# Substitutions in a minibinder for a Cytophagales ATP-dependent zinc protease

The starting design is a 63-residue minibinder with three helices, modelled against an ATP-dependent zinc protease from Cytophagales, possibly just one domain of it.

Target sequence: MKKEIIGRNEIVDLPEMELFQLRAKVDTGAYTSAIHYHHAEVIKKDGEDVLHFTLLDPSHEEYNDKSFYFKQFKTKKIKNSFGQSEERYIIQATIRIFDKDIQTEFSLSDRGNLKFPLLLGRKLLNKHFIVDTSKKNLSLKSNKK

Starting design: GEEERIFEKFIENFREMVREGYDIDGEEFLRDFEKLFPKDDPNYEKYMRRFKEEMDKYFGYFN

Backbone model:
């Protein structure tokens, strides 16, 4: 199967989350993709753990004020840039890019002070893309009719 | 001096995380570098150049 070329930055959709035209940074230094969240908590519903979360910030143009409730989630320990361990929630979701729908994992990460709300890691990239760091927004060109 | 020691510790943590396979959020590292060396610091350009070279060695992050 032929791999698509992806630039260092791209524009993507998360259709299940009703988030469209998200700016994403390709980061080959990360294995798991990440998305900015506003709120996340585990609640009990009928004796089961359910992850309740919202994505992006209310100030973001793409923000849709939707709550999501996932029964299937996990946690992953990560290190921050100062070497401290943190736990983050991991969800499965579909990303749409180059008119393809690809299911992959996303960590919920506090990226509110960062330029890109979405980070694309090697788990997504390794099977689908070759990264050309001299290019950006190639996904927009492929979507033209 | 103390600034060089601070920078070397920051970079050694980055290298350790690469070696051990931790996820690297390059924007997070840049933000936190700028907390240690603000843009108006007289040593900012020296340490930023070295930081960018280190990141690009592994990821082509800054190009």
């Amino acid at each position: 199967m032929k791999k698509e070329i992806i630039g260092r930055n791209e524009i993507v959709d998360l259709p299940e989350m009703e988030l469209f035209q998200l700016r994403a940074k390709v980061d080959t230094g990360a294995y798991t993709s990440a998305i900015h969240y506003h709120h996340a908590e585990v609640i009990k519903k009928d004796g089961e753990d359910v992850l309740h979360f919202t994505l992006l910030d209310p100030s973001h143009e793409e923000y849709n004020d939707k709550s999501f409730y996932f029964k299937q989630f996990k946690t992953k320990k990560i290190k921050n840039s100062f070497g401290q361990s943190e736990e983050r929630y991991i969800i499965q979701a579909t990303i749409r890019i180059f008119d393809k729908d690809i299911q992959t994992e996303f960590s919920l990460s506090d990226r509110g002070n960062l330029k890109f709300p979405l980070l694309l890691g090697r788990k997504l990239l390794n099977k689908h893309f070759i990264v050309d760091t001299s290019k950006k927004n190639l996904s927009l060109k492929s979507n033209k009719k | 001096g103390e600034e060089e020691r601070i920078f070397e510790k920051f970079i050694e943590n980055f290298r350790e995380m690469v070696r051990e396979g931790y996820d690297i959020d390059g924007e997070e590292f840049l933000r936190d570098f700028e907390k240690l060396f603000p843009k108006d610091d007289p040593n900012y350009e020296k340490y930023m150049r070295r930081f960018k070279e280190e990141m690009d060695k592994y990821f082509g992050y800054f190009n």

The loop after the binder's first helix lies along target residues Gly29 to Thr32. The first two helices meet the target's stretch from Lys79 to Phe82, the second also reaches target Arg111 and Leu114, and the third rests near target Gly29.

All structures and rankings here are computer predictions, with no laboratory measurement behind them. Each variant is compared with its parent, the best design so far. Residues belong to the binder unless marked as the target's.

## Variant 1

What happens with glutamine in place of Tyr22 and tyrosine in place of Asp25?

Result: The variant ranks higher and becomes the parent. Asp25 formed a salt bridge with target Arg111 but sat near the like-charged target Asp27. Tyr25 instead lies against target Ala30, Ala34 and Leu119 and hydrogen-bonds to the target's Thr32 backbone. Gln22 adds a hydrogen bond to the target's Lys79 backbone. Either substitution could account for the gain.

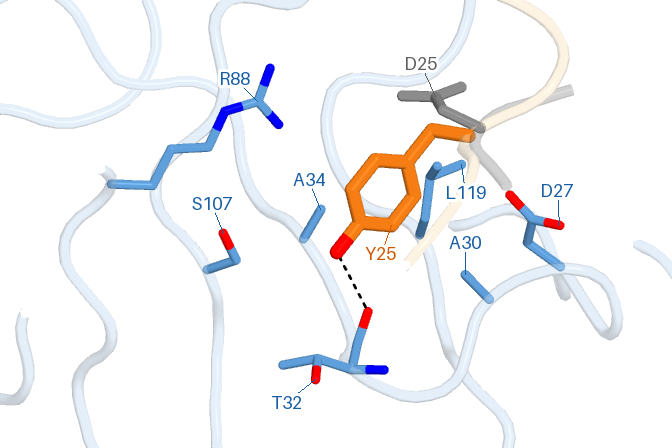
Tyrosine in place of Asp25 near target Asp27, Thr32 and Leu119, with the old side chain gray, the new one orange and target residues blue. These views use one predicted model apiece and draw its polar contacts as dashes; the text follows the consensus of the predictions, so the two can differ.

## Variant 2

How does the design fare with glutamine in place of Lys9 and methionine in place of Phe29?

Result: It ranks higher, and both substitutions carry forward. Position 9 has no lasting target contact either way, and Met29 touches target Ser81 as phenylalanine did. The contacts leave the improvement unexplained.

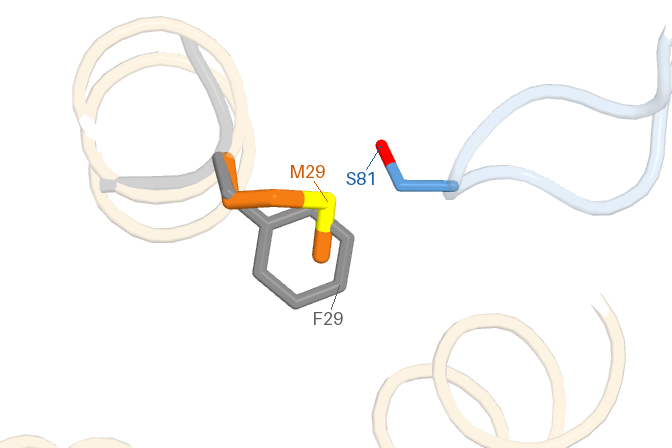
Methionine in place of Phe29, beside target Ser81.

## Variant 3

What follows from glutamate in place of Gln22 and phenylalanine in place of Met29?

Result: The pair ranks far lower. Glu22 touches target Lys79 but loses glutamine's bond to its backbone, perhaps because a carboxylate cannot donate a hydrogen bond as an amide can. Phe29 still meets target Ser81, though its return may also contribute.

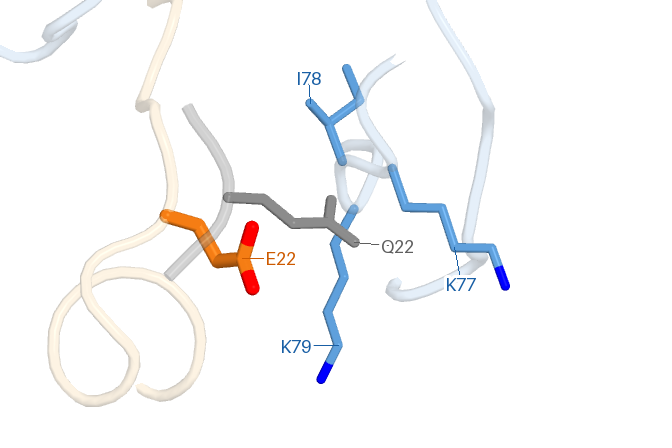
Glutamate in place of Gln22, near target Ile78 and Lys79.

## Variant 4

What about glycine in place of Glu16 and glutamine in place of Asp32?

Result: This variant ranks lower. Gly16 gives up the salt bridge to target Lys79, and glycine tends to weaken helices. Gln32 still hydrogen-bonds to target Ser81 and touches target Phe82, so position 16 is the likelier cause.

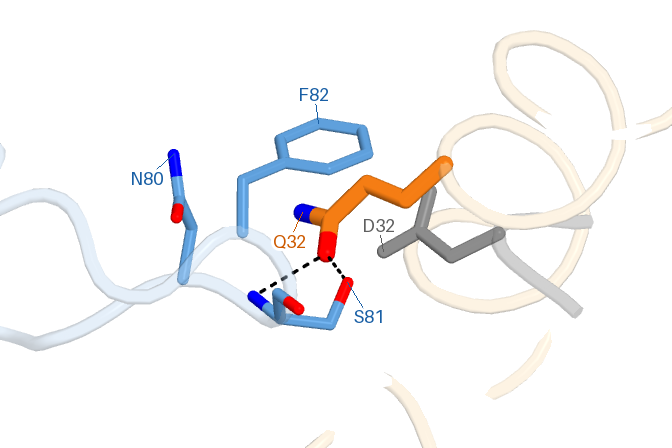
Glutamine in place of Asp32, near target Ser81 and Phe82.

## Variant 5

What is the effect of tyrosine in place of Gln22 and aspartate in place of Glu28?

Result: The design ranks below its parent. Tyr22 touches target Ile78 and Lys79 but lacks glutamine's backbone hydrogen bond. The shorter Asp28 keeps the salt bridge to target Arg111 while losing a hydrogen bond to target Ser109. Either loss might matter.

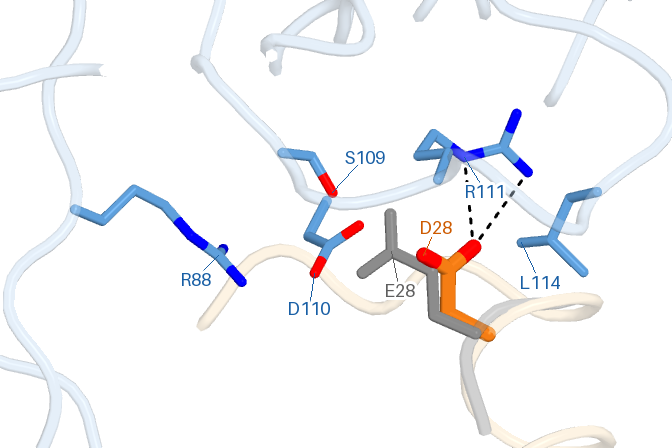
Aspartate in place of Glu28, near target Ser109 and Arg111.

## Variant 6

What comes of lysine in place of Phe10 and leucine in place of Tyr25?

Result: The variant ranks far lower, with no reliable placement on the target. Phe10 had touched target Ser81. Leucine is hydrophobic but lacks the ring and hydroxyl with which tyrosine could both cover target Ala30, Ala34 and Leu119 and form hydrogen bonds, a plausible reason for the fall.

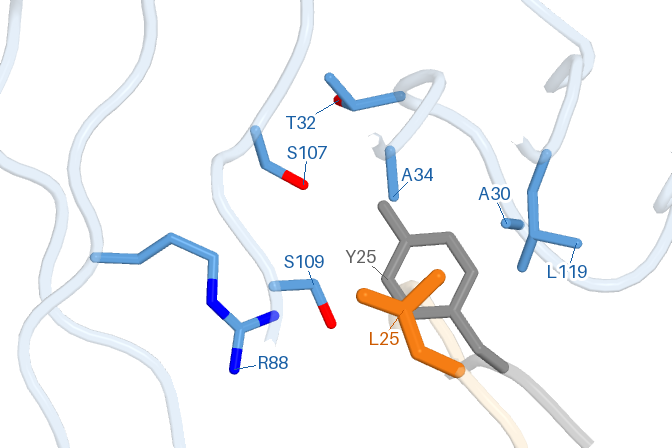
Leucine in place of Tyr25, near target Ala30, Thr32, Ala34 and Leu119.

## Variant 7

How do methionine in place of Arg31 and lysine in place of Leu36 compare?

Result: Together they rank lower. Met31 touches target Gly112, losing arginine's hydrogen bond to the target's Asp110 backbone and its contact with target Leu114. Lys36 still meets target Phe82, but brings a charge beside that hydrophobic ring. Glu27 also loses its salt bridge to target Arg111.

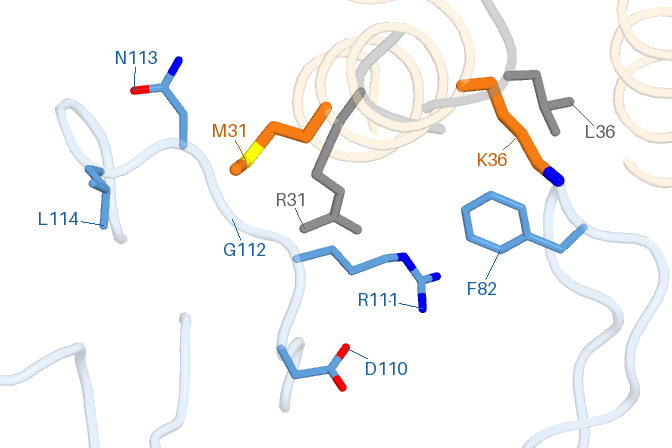
Methionine in place of Arg31 and lysine in place of Leu36, with target Phe82, Asp110, Gly112 and Leu114.

## Variant 8

What happens with proline in place of Glu27 and phenylalanine in place of Leu36?

Result: The combination ranks far lower. Pro27 touches target Gly112 and Leu119 but cannot replace glutamate's salt bridges to target Lys25 and Arg111, and Glu28 loses its bridge too. Phe36 retains contact with target Phe82, which points to the lost charge pairing as the larger problem.

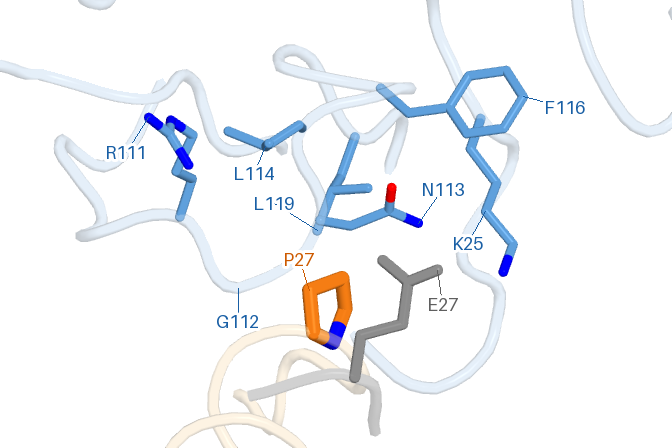
Proline in place of Glu27, near target Lys25, Arg111 and Leu119.

## Variant 9

What about arginine in place of Phe10 and leucine in place of Phe62?

Result: It ranks lower. Arg10 keeps phenylalanine's contact with target Ser81 and adds a hydrogen bond, while Leu62 grazes target Gly29 and Arg122, where Phe62 had no lasting contact. Asn13 nestles less against target Ser81, but the contacts offer no clear explanation.

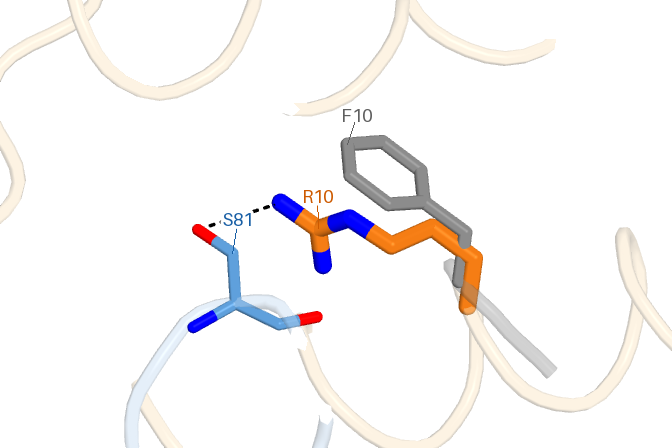
Arginine in place of Phe10, beside target Ser81.

## Variant 10

What follows from phenylalanine in place of Glu27 and asparagine in place of Glu28?

Result: This variant ranks far lower, and the binder shifts. Phe27 lands against target Ile78, Asn80 and Arg88, and Asn28 bonds to the target's Gly112 backbone. Neither can form a salt bridge with target Arg111, and Asp23 loses its hydrogen bonds to target Tyr31 and Thr32. The acids may help fix the binder's position.

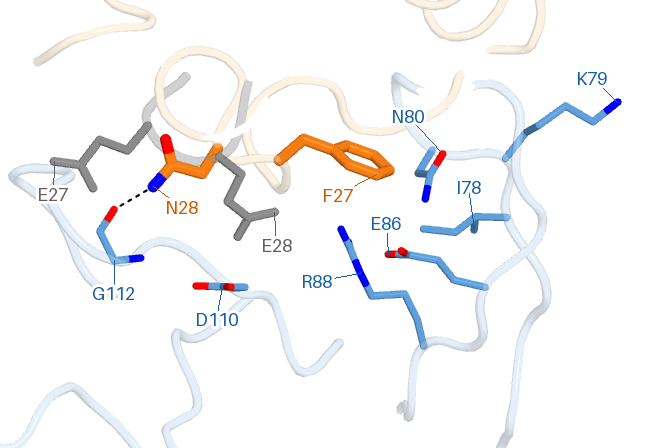
Phenylalanine in place of Glu27 and asparagine in place of Glu28 near target Ile78, Arg88 and Gly112, with the old binder laid onto the new pose.

## Variant 11

How does the design fare with lysine in place of Glu20 and aspartate in place of Glu28?

Result: It ranks higher and is the new parent. Lys20 brushes target Lys77, Ile78 and Lys79, where glutamate had no lasting contact. Asp28 keeps the target Arg111 salt bridge and trades the bond to target Ser109 for contact with target Leu114. Nearby, Tyr25 gains a hydrogen bond to target Ser107. Asp28 also appeared in variant 5, suggesting that Tyr22 hurt there, Lys20 helps here, or both.

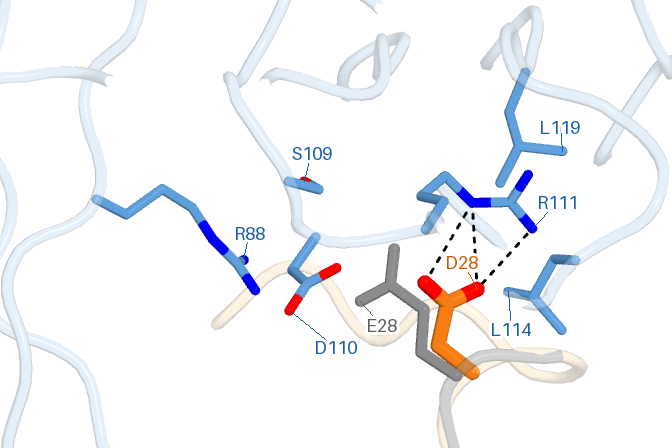
Aspartate in place of Glu28, near target Arg111 and Leu114.

## Variant 12

What is the effect of lysine in place of Glu16 and phenylalanine in place of Leu36?

Result: The pair ranks lower. Lys16 loses glutamate's contact with target Lys79, as might be expected of like charges. Phe36 meets target Phe82 as leucine did, though a cost from its bulk cannot be excluded.

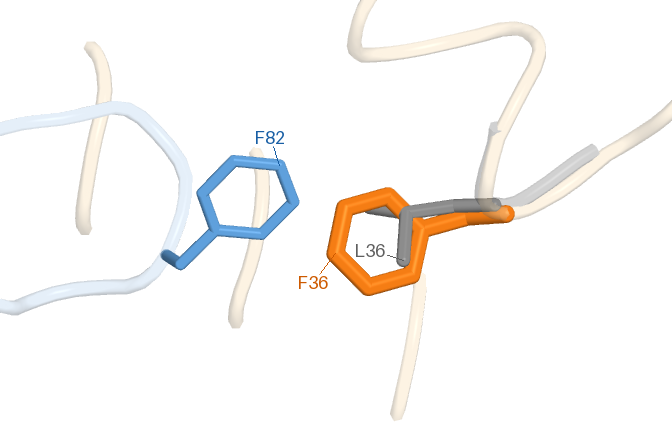
Phenylalanine in place of Leu36, beside target Phe82.

## Variant 13

What comes of valine in place of Asn13 and leucine in place of Gly26?

Result: The ranking is about level, and the parent stays. Val13 exchanges a hydrogen bond to the target's Ser81 backbone for contacts with target Lys79 and Gly83, possibly an even trade. Leu26 loses glycine's faint contact with target Asp27.

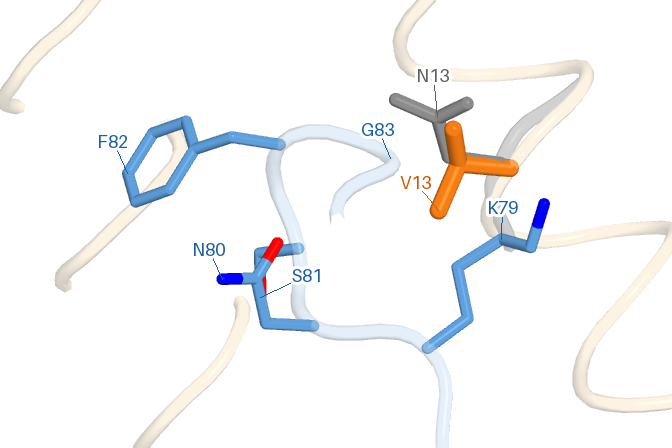
Valine in place of Asn13, near target Lys79, Ser81 and Gly83.

## Variant 14

What happens with glutamate in place of Asp23 and phenylalanine in place of Ile24?

Result: The design ranks far lower and cannot be placed with confidence. Asp23 had hydrogen-bonded to target Tyr31, Thr32 and Arg88, while Ile24 only skimmed target Gly29 and Ala30. The longer acid may misalign those bonds, or the ring may crowd the loop.

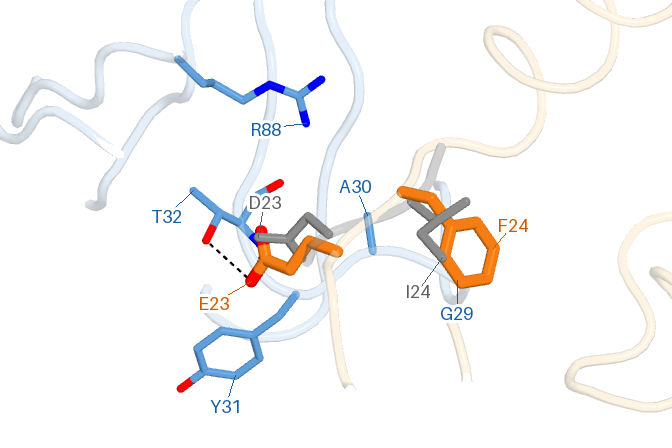
Glutamate in place of Asp23 and phenylalanine in place of Ile24, near target Gly29, Tyr31 and Thr32.

## Variant 15

What about arginine in place of Glu12 and asparagine in place of Gly60?

Result: The ranking is essentially unchanged, and neither substitution is kept. Both positions lack lasting target contacts before and after, which probably explains why even a charge reversal is tolerated.

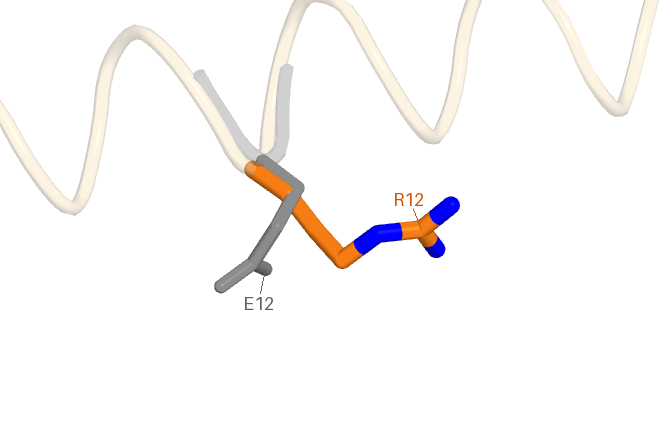
Arginine in place of Glu12, with no target residue close enough to draw.

## Variant 16

How do leucine in place of Gly26 and serine in place of Phe59 compare?

Result: The variant ranks higher and takes over as parent. Ser59 gives up phenylalanine's contact with target Gly29, and Leu26 again stays clear of the target. Glu27 and Met29 regain contact with target Leu114 and Ser81, respectively, but they also did so in the level variant 13. That hints at a role for Ser59, although the contacts do not reveal why.

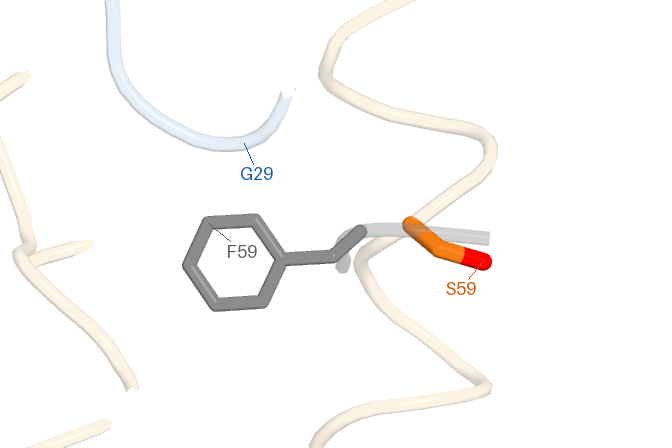
Serine in place of Phe59, near target Gly29.

## Variant 17

What follows from asparagine in place of Asp23 and lysine in place of Glu27?

Result: It ranks far lower, and its position on the target is uncertain. Asn23 removes the charge from a side chain that bonded to target Tyr31 and Thr32. Lys27 puts a positive charge where glutamate paired with target Lys25 and Arg111. Either could unseat the binder.

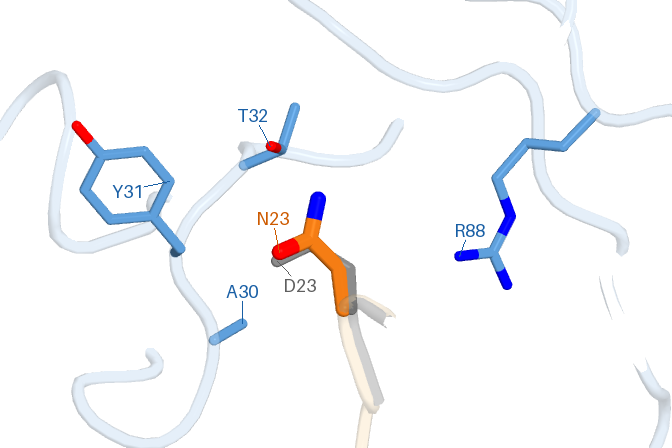
Asparagine in place of Asp23 near target Tyr31 and Thr32, with the variant laid onto the earlier design's pose.

## Variant 18

What is the effect of tyrosine in place of Arg31 and alanine in place of Asp32?

Result: Together they rank far lower. Tyr31 touches target Phe82, Asn113 and Leu114 but loses the hydrogen bond to the target's Asp110 backbone. Ala32 stays against target Ser81 and Phe82 but loses aspartate's bond to the serine, and Asn13 loses its own. Nonpolar contact seems a poor replacement for these bonds.

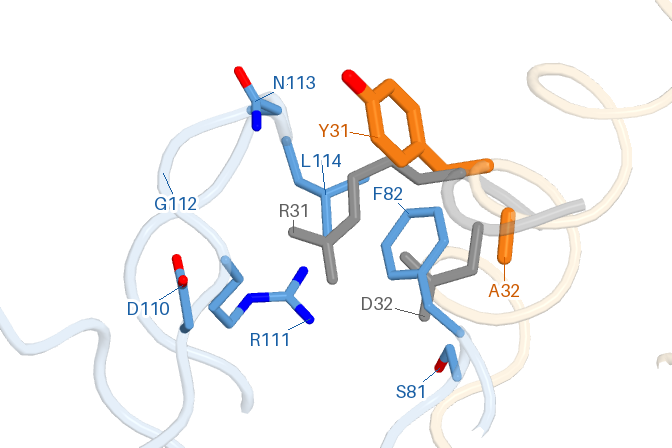
Tyrosine in place of Arg31 and alanine in place of Asp32, near target Ser81, Phe82, Asp110 and Leu114.

## Variant 19

What comes of aspartate in place of Tyr25 and tyrosine in place of Met29?

Result: This variant ranks far lower, without a dependable pose. Asp25 removes the ring that lay against target Ala30, Ala34, Arg88 and Leu119, and may revive the repulsion from target Asp27. Tyr29 adds bulk where methionine met target Ser81. The starting design had a pose with Asp25, so that residue is probably not the whole explanation.

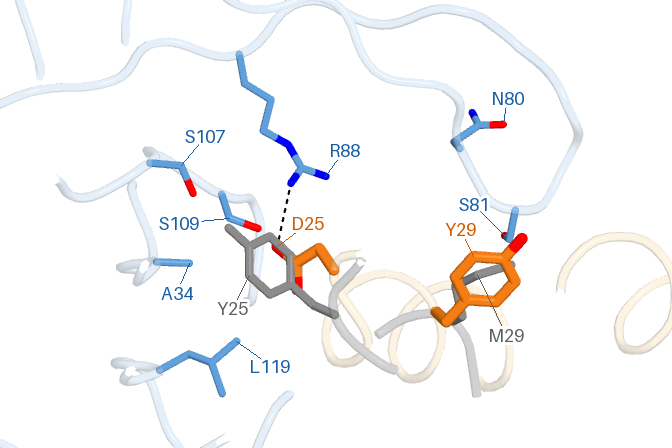
Aspartate in place of Tyr25 and tyrosine in place of Met29, near target Ala34, Ser81, Arg88 and Leu119.

## The final design

Variant 16 is the best overall, ranking far higher than the start with a confidently predicted interface. It carries Gln9, Lys20, Gln22, Tyr25, Leu26, Asp28, Met29 and Ser59.

Final sequence: GEEERIFEQFIENFREMVRKGQDIYLEDMLRDFEKLFPKDDPNYEKYMRRFKEEMDKYSGYFN

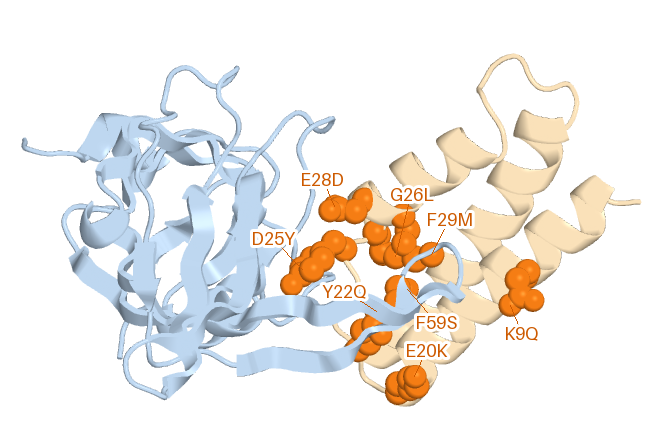
The final complex, with the target pale blue, the binder pale orange and side chains that differ from the start as orange spheres.

## What the predictions favor

Because substitutions came in pairs, individual preferences are inferences. In the loop, the predictions favor an amide at position 22 to bond with the target's Lys79 backbone, aspartate at 23 for target Tyr31 and Thr32, and tyrosine at 25 to cover target Ala30, Ala34 and Leu119 while hydrogen-bonding to target Thr32 and Ser107.

In the helices, they favor acids at 27 and 28 facing target Arg111, glutamate at 16 for target Lys79, and arginine at 31 for the target's Asp110 backbone. Around target Ser81 and Phe82, they favor methionine at 29, a hydrogen-bonding aspartate at 32 and leucine at 36.

They disfavor removing the charge at 27, placing lysine opposite the target's basic residues at 16 or 27, altering Asp23 or Tyr25, putting an aromatic ring at 29, and trading the hydrogen bonds at 31 and 32 for nonpolar contact.